Biochemist: The target is ThiS, a bacterial sulfur carrier protein, and the binder is an antibody Fv. Nobody has measured binding here: the structures and the effects of every substitution come from a structure prediction model. H: and L: mark the binder's heavy and light chains, each numbered sequentially.
Target sequence: MKLTINGEDREVAGGTVLALLAELGLNPAATVVEHNHEIVERAAYQETALAEGDVLELVRIVGGG
Starting binder, the first parent: VH: QVQLVQSGAEVKKPGSSVKVSCKASGGSISDDPISWVRQAPGQGLEWMGWIFLIIEYTNYAQKFQGRVIITADESSNTAYMELNSLKSEDTAVYYCAKLTIYNDSIDDFGDFEYKDIWGQGTMVTVSS VL: DIVLTQTPLSLPVSLGDQASISCRSSQSLLYSLGNTYLHWYLQKPGQSPKLLIYKASNRSSGVPDRFSGSGSGTDFTLKISRVEAEDLGVYFCSQGDLYGTTTFGAGTKLELK

Co-folded model of the target and the binder:
Amino acid sequence: MKLTINGEDREVAGGTVLALLAELGLNPAATVVEHNHEIVERAAYQETALAEGDVLELVRIVGGG
Amino acid sequence: QVQLVQSGAEVKKPGSSVKVSCKASGGSISDDPISWVRQAPGQGLEWMGWIFLIIEYTNYAQKFQGRVIITADESSNTAYMELNSLKSEDTAVYYCAKLTIYNDSIDDFGDFEYKDIWGQGTMVTVSS
Amino acid sequence: DIVLTQTPLSLPVSLGDQASISCRSSQSLLYSLGNTYLHWYLQKPGQSPKLLIYKASNRSSGVPDRFSGSGSGTDFTLKISRVEAEDLGVYFCSQGDLYGTTTFGAGTKLELK
Repeated sequence: MKLTINGEDREVAGGTVLALLAELGLNPAATVVEHNHEIVERAAYQETALAEGDVLELVRIVGGG
Repeated sequence: QVQLVQSGAEVKKPGSSVKVSCKASGGSISDDPISWVRQAPGQGLEWMGWIFLIIEYTNYAQKFQGRVIITADESSNTAYMELNSLKSEDTAVYYCAKLTIYNDSIDDFGDFEYKDIWGQGTMVTVSS
Repeated sequence: DIVLTQTPLSLPVSLGDQASISCRSSQSLLYSLGNTYLHWYLQKPGQSPKLLIYKASNRSSGVPDRFSGSGSGTDFTLKISRVEAEDLGVYFCSQGDLYGTTTFGAGTKLELK
């Protein structure tokens, strides 16, 4: 599955937003997800399906030290 | 340092239920999955499920679906595992574990490590 | 369901021996980004399990370099180049990416001859 992530095309396994975060090594507690120009609430990560050509912005929340 | 402290040993009759607690200190119960794993005497490890409070989701092993309830209370920083309709084969040590993906790379996806913290275990004995 | 088969189930050793433990998966554990979610845990006598190796070949923090993991796809190996007394216990392989399901192998007991 090909997605645009932070402005770059990437080949990933796909599935849900949660599955994508696992694949990318991103903790939901430290990540904000925008999927096709809409913020995805964390409670929806495990049920939000990704489709070919979807556009995501993933923003990491930088924590303490 | 993060620590997980579990409730004490329990002796139960067949057909009853048990609820084991797992209290976190030095870190949050809510920002990583809290897994439950059991080990029957002299046997291997068996994953039961996890709760991930911040995404409001609980994932159960198929074997335990319908018999196990995993919950957590953020205000007390405590996770719980309740196992219903107990049988003698449920006699085991029950562990909780906090499993974390750690990734401090700003620019690179897919390069990360795992870290684990385990509770001390809770012996549950089911006998008639 | 993914089944992990460990061999041997018991591995008697003398201190200083090299040890080798196998884990075979019923399905390939290779994912699209090259990650392999196969892990090794050590449970020392009377203790909780502890992560030893993650993603097939990466040592967890504080794990000595005499431990090494290798393999890909379905066949994986944990090696100990020189067994010390603190290495005795039960070794479990495990599969999972933390946000999905997890399974464990049956365990390999590393014990003195």
Round one combines three CDR-H2 substitutions, H:p.Phe52Ile, H:p.Ile54Phe and H:p.Glu56Tyr. In the parent, Phe52 rests on the target's Pro28, Ile54 on its Ala29 and Arg42, and Glu56 on its Ala43. What happens?

Structural biologist: Predicted affinity decreases, so the parent stays. Phe54 and Tyr56 keep their predecessors' neighbours, but Ile52 has no lasting contact with the target. The pose also moves, and the backbone of H:Asp31 loses its hydrogen bond to the target's Asn27. Isoleucine's smaller, non-aromatic side chain may cover Pro28 less well, though the three changes can't be separated.

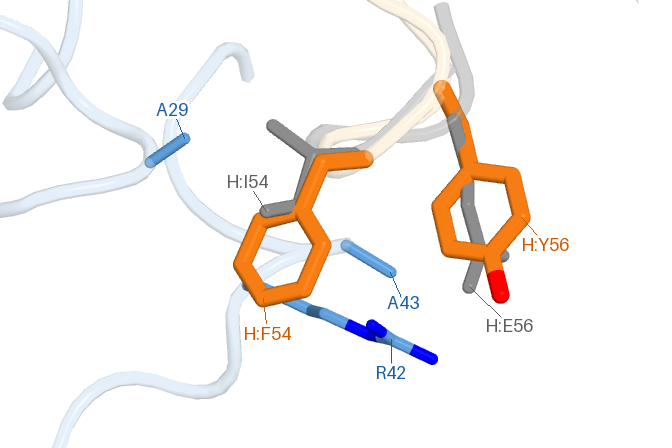
H:p.Ile54Phe and H:p.Glu56Tyr near target residues Ala29, Arg42 and Ala43, with the old side chains in gray, the new ones in orange and the target in blue. Here and below, any dashes link polar atoms that lie close in one sampled model; some don't hold up in repeat predictions, and the text doesn't count them.

Biochemist: Next is H:p.Ile55Leu, also in CDR-H2. Ile55 sits against the target's Leu18, Pro28 and Arg42. Does moving a branch of the side chain matter?

Structural biologist: It is predicted to weaken binding, and the parent is kept. Leu55 holds all three neighbours and adds the target's Tyr45, while H:Tyr57 picks up Leu18. The contacts don't explain the loss; perhaps leucine's different shape fits less well.

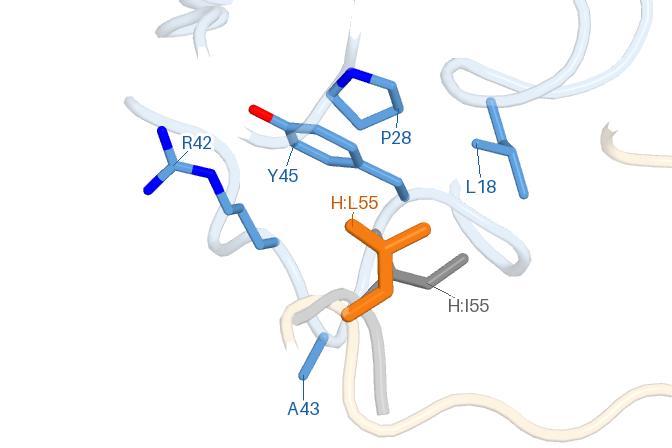
H:p.Ile55Leu with target residues Leu18, Pro28, Arg42, Ala43 and Tyr45.

Biochemist: In CDR-H3, H:p.Ser105Asp places an acid where the serine's backbone hydrogen-bonds to the target's Arg60. Does the opposite charge help?

Structural biologist: Predicted affinity stays about level, so the parent remains. Asp105 only grazes Arg60, and the backbone of neighbouring H:Asp104 takes over the hydrogen bond. H:Ile106 now meets the target's Leu26 and Leu58. These gains may offset what position 105 gives up.

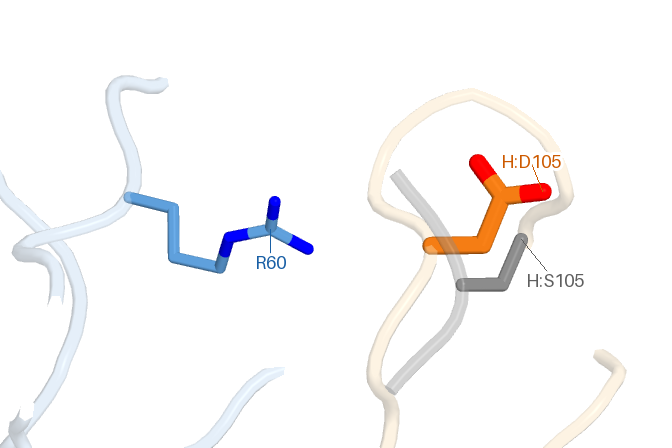
H:p.Ser105Asp beside target residue Arg60.

Biochemist: Back in CDR-H2, H:p.Phe52Tyr adds a hydroxyl to the ring that lies on the target's Pro28. What does that do?

Structural biologist: Predicted affinity falls, and the parent holds. Tyr52 stays on Pro28 and gains a hydrogen bond to the target's Asn27, but the backbone bond from H:Asp31 to that same asparagine disappears. One polar contact seems to replace another, with the added hydroxyl bringing no net benefit.

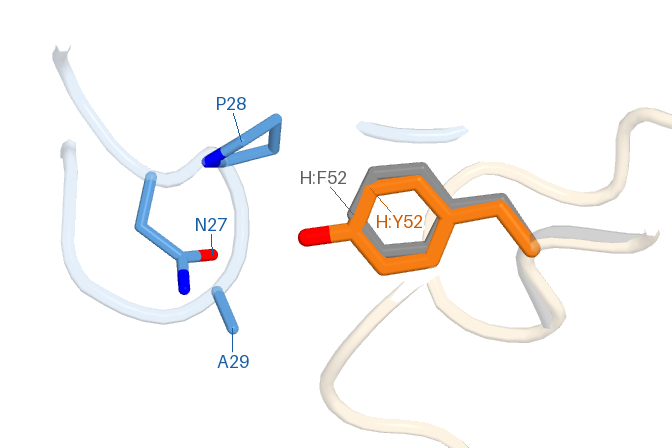
H:p.Phe52Tyr with target residues Asn27, Pro28 and Ala29.

Biochemist: Now a triple: H:p.Ile54Phe in CDR-H2, with H:p.Asp104Val and H:p.Phe112Leu in CDR-H3. Ile54 covers the target's Ala29 and Arg42, Asp104 lies loosely by Arg60, and Phe112 fills in against Leu24 and Gly25.

Structural biologist: The set is predicted to weaken binding, leaving the parent in place. Phe54 adds Pro28 and a backbone hydrogen bond to Arg42, and Val104 is still only near Arg60. Leu112, however, makes no stable contact. H:Ile55 loses Arg42, H:Glu56 loses Ala43 and H:Ile101 loses Gly25. Losing the aromatic ring at 112 may contribute, but the round cannot assign blame.

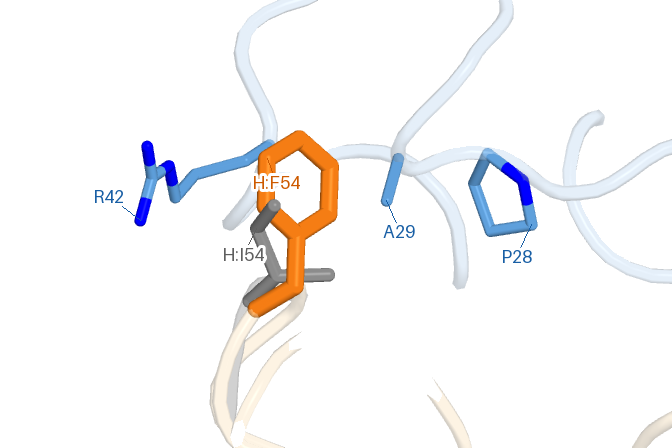
H:p.Ile54Phe with target residues Pro28, Ala29 and Arg42.

Biochemist: On the light chain, L:p.Tyr37Ser trims a CDR-L1 tyrosine that lies at the margin, close to the target's Ala22 and Glu23. Is it missed?

Structural biologist: Predicted affinity is essentially unchanged, and the parent stays. Ser37 doesn't reach the target reliably. The tyrosine had little contact to lose, which probably explains the flat result.

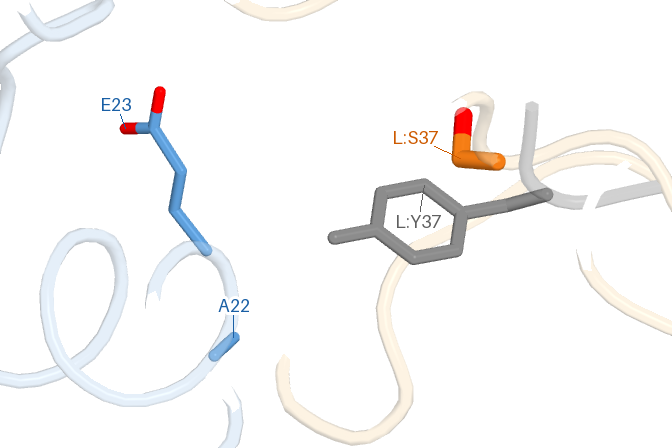
L:p.Tyr37Ser near target residues Ala22 and Glu23.

Biochemist: H:p.Asn103Leu swaps a polar CDR-H3 residue for a greasy one. The backbone of Asn103 hydrogen-bonds to the target's Arg60. Can leucine stand in?

Structural biologist: Predicted affinity drops sharply, so the parent is retained. The model no longer places the binder reliably, so there are no new contacts to interpret. Leucine lacks asparagine's polar side chain, which may matter to the loop or the interface.

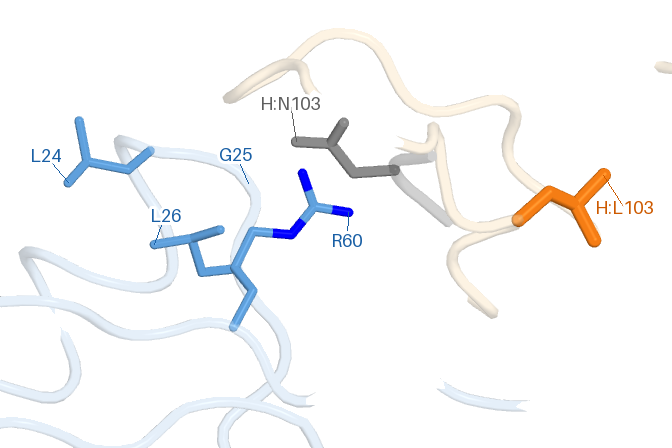
H:p.Asn103Leu, laid onto the earlier design's pose, with target residues Leu24, Gly25, Leu26 and Arg60.

Biochemist: At the same position, H:p.Asn103Ala removes most of the side chain but leaves a backbone that could still bond to Arg60. Is small better than greasy?

Structural biologist: No: this too is predicted to weaken binding greatly, and the parent stands. Again the placement is too uncertain to read. Alanine and leucine differ in size but both lack the polar amide, so that group is a reasonable suspect.

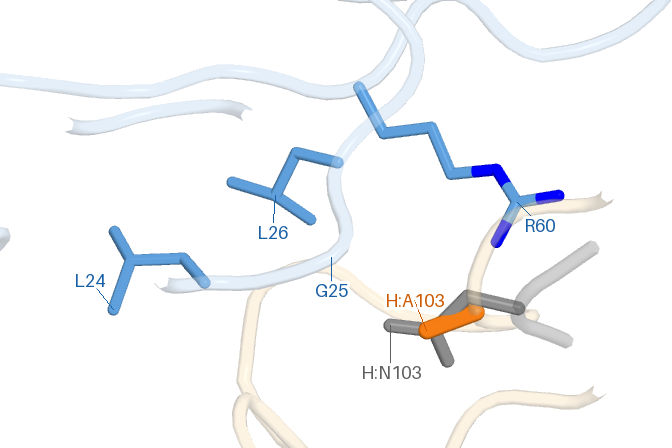
H:p.Asn103Ala with target residues Leu24, Gly25, Leu26 and Arg60.

Biochemist: H:p.Asp32Thr, in CDR-H1, replaces an acid that hydrogen-bonds to the target's Asn27. Threonine can hydrogen-bond too. Is that enough?

Structural biologist: Apparently not. Predicted affinity falls steeply, the parent is unchanged, and the model offers no dependable pose. Since threonine remains polar, the missing negative charge may be what counts.

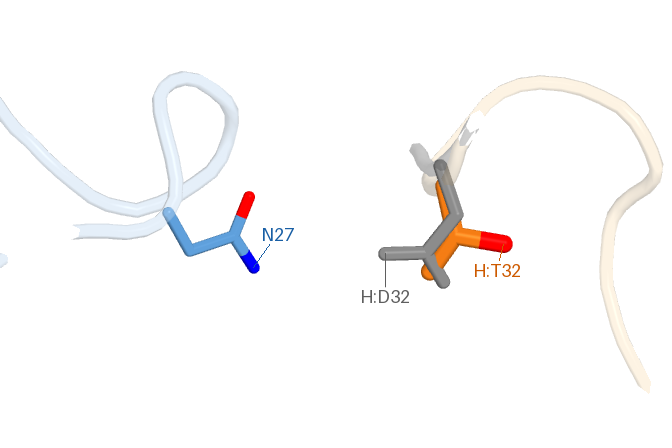
H:p.Asp32Thr beside target residue Asn27.

Biochemist: H:p.Phe112Thr takes the CDR-H3 ring off the target's Leu24 and Gly25 and leaves a small polar side chain. What follows?

Structural biologist: A large predicted loss of affinity, so the parent stays. The binder cannot be positioned with confidence. Threonine offers much less hydrophobic surface than phenylalanine, a likely handicap beside Leu24.

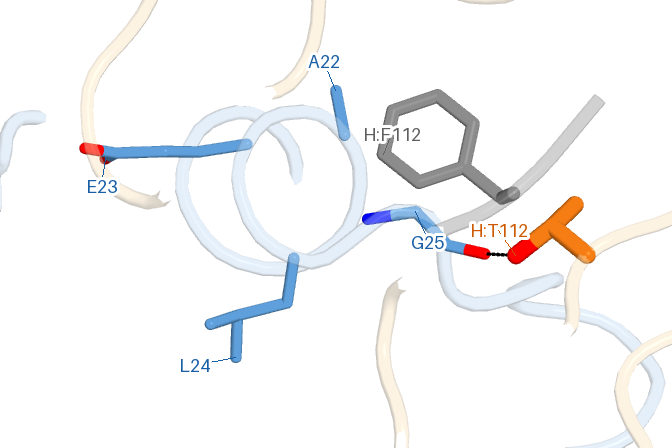
H:p.Phe112Thr with target residues Ala22, Glu23, Leu24 and Gly25.

Biochemist: Position 37 of the light chain returns with L:p.Tyr37Gln. The parent's tyrosine still only skirts Ala22 and Glu23 of the target. Does glutamine behave like serine?

Structural biologist: It differs: predicted affinity increases, and this becomes the new parent. Gln37 itself has no firm contact. Elsewhere, the backbone of H:Ile101 hydrogen-bonds to the target's Asn27, while the side chain of H:Asp104 bonds to that residue's backbone and touches Leu26. In exchange, H:Asp31 and H:Asp32 lose their bonds to Asn27, and H:Ile55 leaves Pro28. Why glutamine triggers this is unclear.

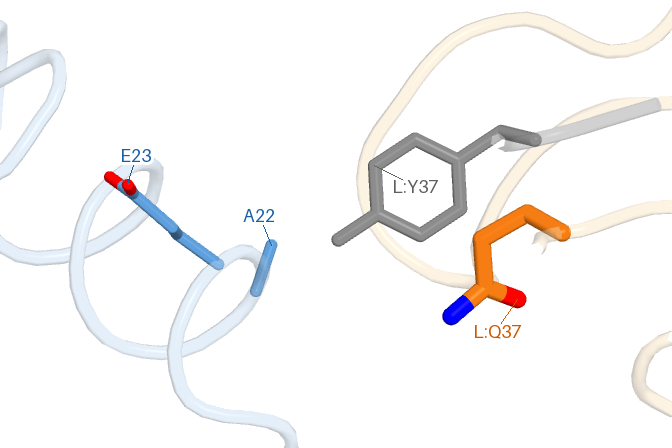
L:p.Tyr37Gln near target residues Ala22 and Glu23.

Biochemist: From that parent, L:p.Tyr99His changes a CDR-L3 tyrosine nestled among the target's Leu18, Ala22 and Pro28. Can another aromatic ring do the job?

Structural biologist: Predicted affinity declines severely, and the parent is kept. His99 has no durable contact. H:Tyr102 moves onto Leu26, Asn27 and Pro28, but H:Glu56 loses Ala43, H:Ile101 its bond to Asn27 and H:Asp104 its touch on Leu26. Histidine is smaller and more polar than tyrosine, so it probably suits this greasy patch less.

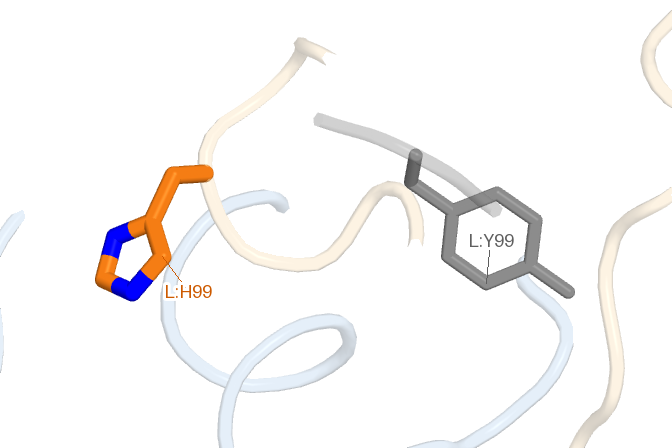
L:p.Tyr99His, with the old binder laid onto the new pose and no target residue close enough to be drawn.

Biochemist: H:p.Ile101Asp puts a charge in CDR-H3. Ile101 lies against the target's Asn27 and bonds to it through its backbone. Does the polar neighbour welcome an acid?

Structural biologist: It is predicted to weaken binding drastically, and the parent remains. No reliable pose emerges. Swapping a hydrophobic side chain for a charged one probably carries a cost that nearby Asn27 does not repay.

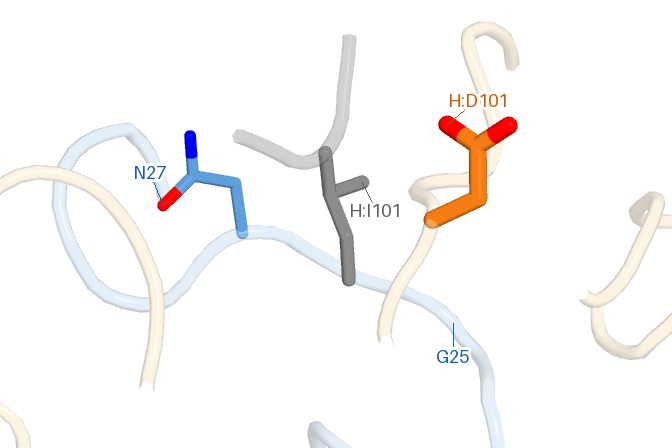
H:p.Ile101Asp with target residues Gly25 and Asn27.

Biochemist: Another triple: H:p.Tyr57Pro in CDR-H2, plus H:p.Ile106Phe and H:p.Phe109Ser in CDR-H3. Tyr57 meets the target's Gln46, Ile106 meets Leu26 and Arg60, and Phe109 is surrounded by Ile5, Arg10, Leu24 and Leu26.

Structural biologist: Predicted affinity plunges, so the parent stays, and none of the three new residues can be placed confidently. Serine is a poor hydrophobic substitute for Phe109, which may be part of the problem. The combination hides each share.

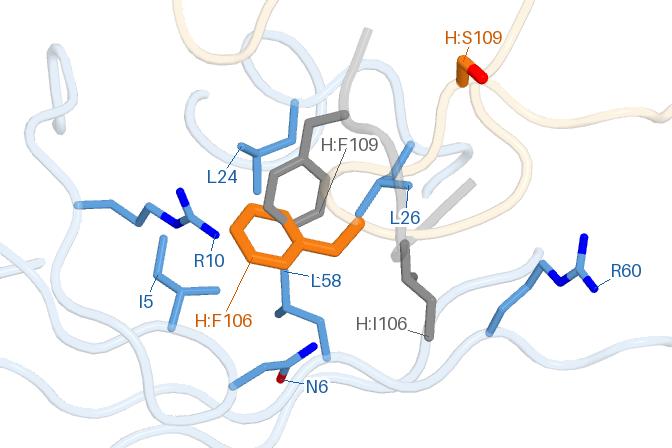
H:p.Ile106Phe and H:p.Phe109Ser with target residues Ile5, Asn6, Arg10, Leu24, Leu26, Leu58 and Arg60.

Biochemist: L:p.Asp97Gly deletes a CDR-L3 side chain that merely grazes the target's Ala22. Is it dispensable?

Structural biologist: Not according to the model: predicted affinity falls, and the parent holds. Gly97 touches nothing consistently. H:Ile55 regains Pro28 and L:Leu98 reaches Ala22, but H:Ile101 and H:Asp104 lose their bonds to Asn27, and Asp104 also leaves Leu26. Glycine's extra flexibility may loosen the loop.

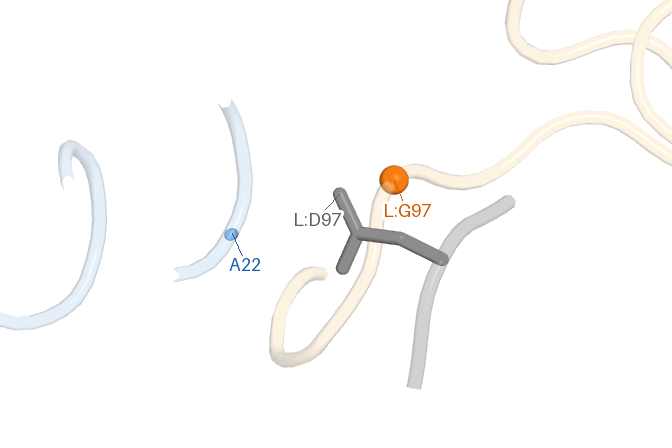
L:p.Asp97Gly near target residue Ala22.

Biochemist: H:p.Tyr57Thr shrinks the CDR-H2 side chain resting on the target's Gln46. Does the smaller residue suffice?

Structural biologist: Yes, predicted affinity rises, giving a new parent. Thr57 still meets Gln46. H:Asp31 and H:Asp32 recover their bonds to Asn27, and H:Ile55 recovers Pro28, while H:Ile101 and H:Asp104 lose the same contacts as in the previous round. That loss therefore cannot settle an outcome by itself. A compact side chain may simply be sufficient beside Gln46.

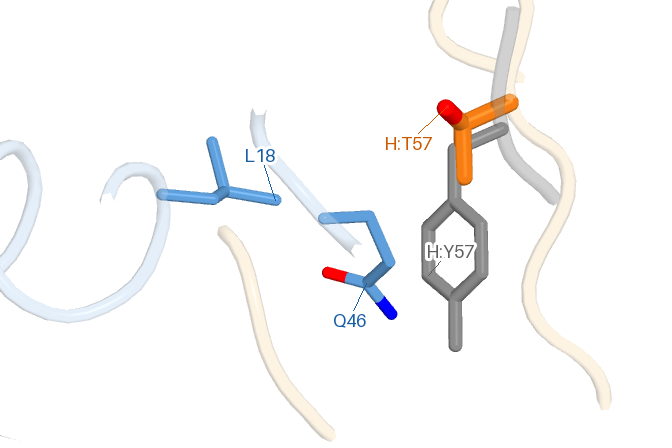
H:p.Tyr57Thr with target residues Leu18 and Gln46.

Biochemist: H:p.Thr57Tyr now reverses that change, alongside H:p.Ser105Thr and H:p.Phe109Asp in CDR-H3. Thr57 touches Gln46, Ser105 sits loosely by Arg60, and Phe109 contacts Ile5, Arg10, Leu24 and Leu26.

Structural biologist: The trio is predicted to weaken binding severely, so the parent is kept. The pose shifts. Tyr57 reaches Leu18 as well as Gln46, Thr105 just brushes Leu26, and Asp109 has no stable partner. H:Phe52 gains Ala29, H:Tyr102 gains Asn27, and the side chain of H:Asn103 bonds to Leu24's backbone. Against that, H:Asp31 and H:Asp32 lose Asn27, and H:Ile101 loses Gly25. An acid suits Phe109's greasy surroundings badly, though the effects remain entangled.

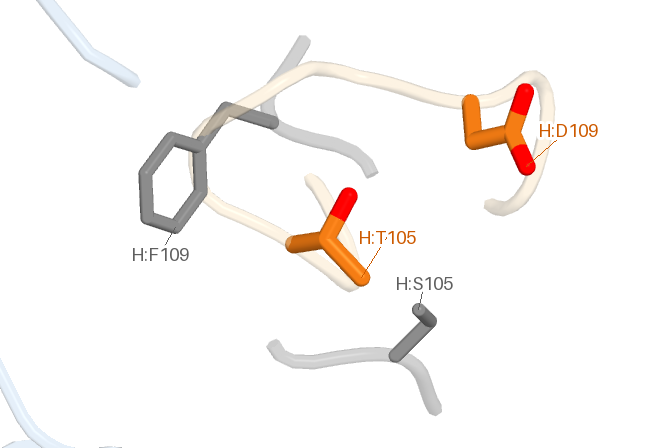
H:p.Phe109Asp and H:p.Ser105Thr, with the old binder laid onto the new pose and no target residue close enough to be drawn.

Biochemist: Next come H:p.Asp104Gly in CDR-H3 and two CDR-L1 substitutions, L:p.Tyr31Arg and L:p.Gln37Tyr. Asp104 bonds to the target's Arg60 through its backbone, Tyr31 leans on Glu23, and Gln37 has no steady partner.

Structural biologist: Together they are predicted to strengthen binding, and the result becomes the parent. Gly104 keeps the bond to Arg60, as a backbone contact allows. Arg31 and Tyr37 both lie only loosely by Glu23, with Tyr37 also near Ala22. H:Asp31 gains Ala29, H:Phe109 gains Leu58 and L:Leu33 gains Leu24. The side chains of H:Asn103 and L:Ser32 lose bonds to the backbones of Gly25 and Glu11. Arginine's positive charge may favour Glu23, but no single change earns the credit.

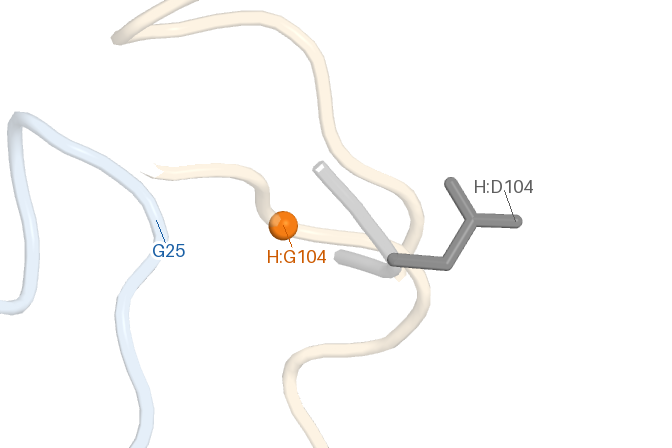
H:p.Asp104Gly, with the old binder laid onto the new pose, near target residue Gly25.

Biochemist: Which design finishes best, and how does it differ from the start?

Structural biologist: That last parent does, with a much higher predicted affinity than the start. It carries H:p.Tyr57Thr, H:p.Asp104Gly and L:p.Tyr31Arg; L:37 is tyrosine again.
Final binder: VH: QVQLVQSGAEVKKPGSSVKVSCKASGGSISDDPISWVRQAPGQGLEWMGWIFLIIETTNYAQKFQGRVIITADESSNTAYMELNSLKSEDTAVYYCAKLTIYNGSIDDFGDFEYKDIWGQGTMVTVSS VL: DIVLTQTPLSLPVSLGDQASISCRSSQSLLRSLGNTYLHWYLQKPGQSPKLLIYKASNRSSGVPDRFSGSGSGTDFTLKISRVEAEDLGVYFCSQGDLYGTTTFGAGTKLELK

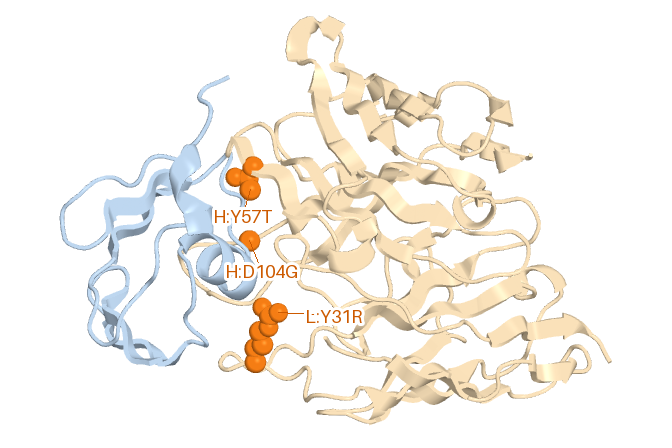
The whole final complex, with the target in pale blue, the binder in pale orange and the side chains that differ from the start as orange spheres.

Biochemist: So what does this target want from a binder?

Structural biologist: The predictions favor hydrophobic side chains against its greasy surface around Leu18, Ala22, Leu24, Leu26 and Pro28. Keep aromatics at H:Phe112 and L:Tyr99, where threonine and histidine respectively cost a great deal. H:Phe52 is preferred over tyrosine, and H:Ile55 over leucine. H:Ile101 should not become an acid. H:Phe109 probably belongs with them, but serine and aspartate there were tried only within failing combinations. The same caution covers phenylalanine in place of H:Ile54.

Biochemist: And the polar positions?

Structural biologist: Keep H:Asp32, near Asn27, and H:Asn103, near Arg60; their tested replacements are all predicted to be very costly. L:Asp97 is better than glycine despite its slight contact. H:57 favors compact threonine over tyrosine. H:105 tolerates serine or aspartate, and glycine at H:104 is at least compatible with improvement. L:37 depends on context: serine is neutral, glutamine helps, and tyrosine returns within a successful set. Above all, avoid small polar or acidic replacements in the greasy core, and don't judge a substitution by added contacts alone: H:p.Ile55Leu gains some and still loses predicted affinity.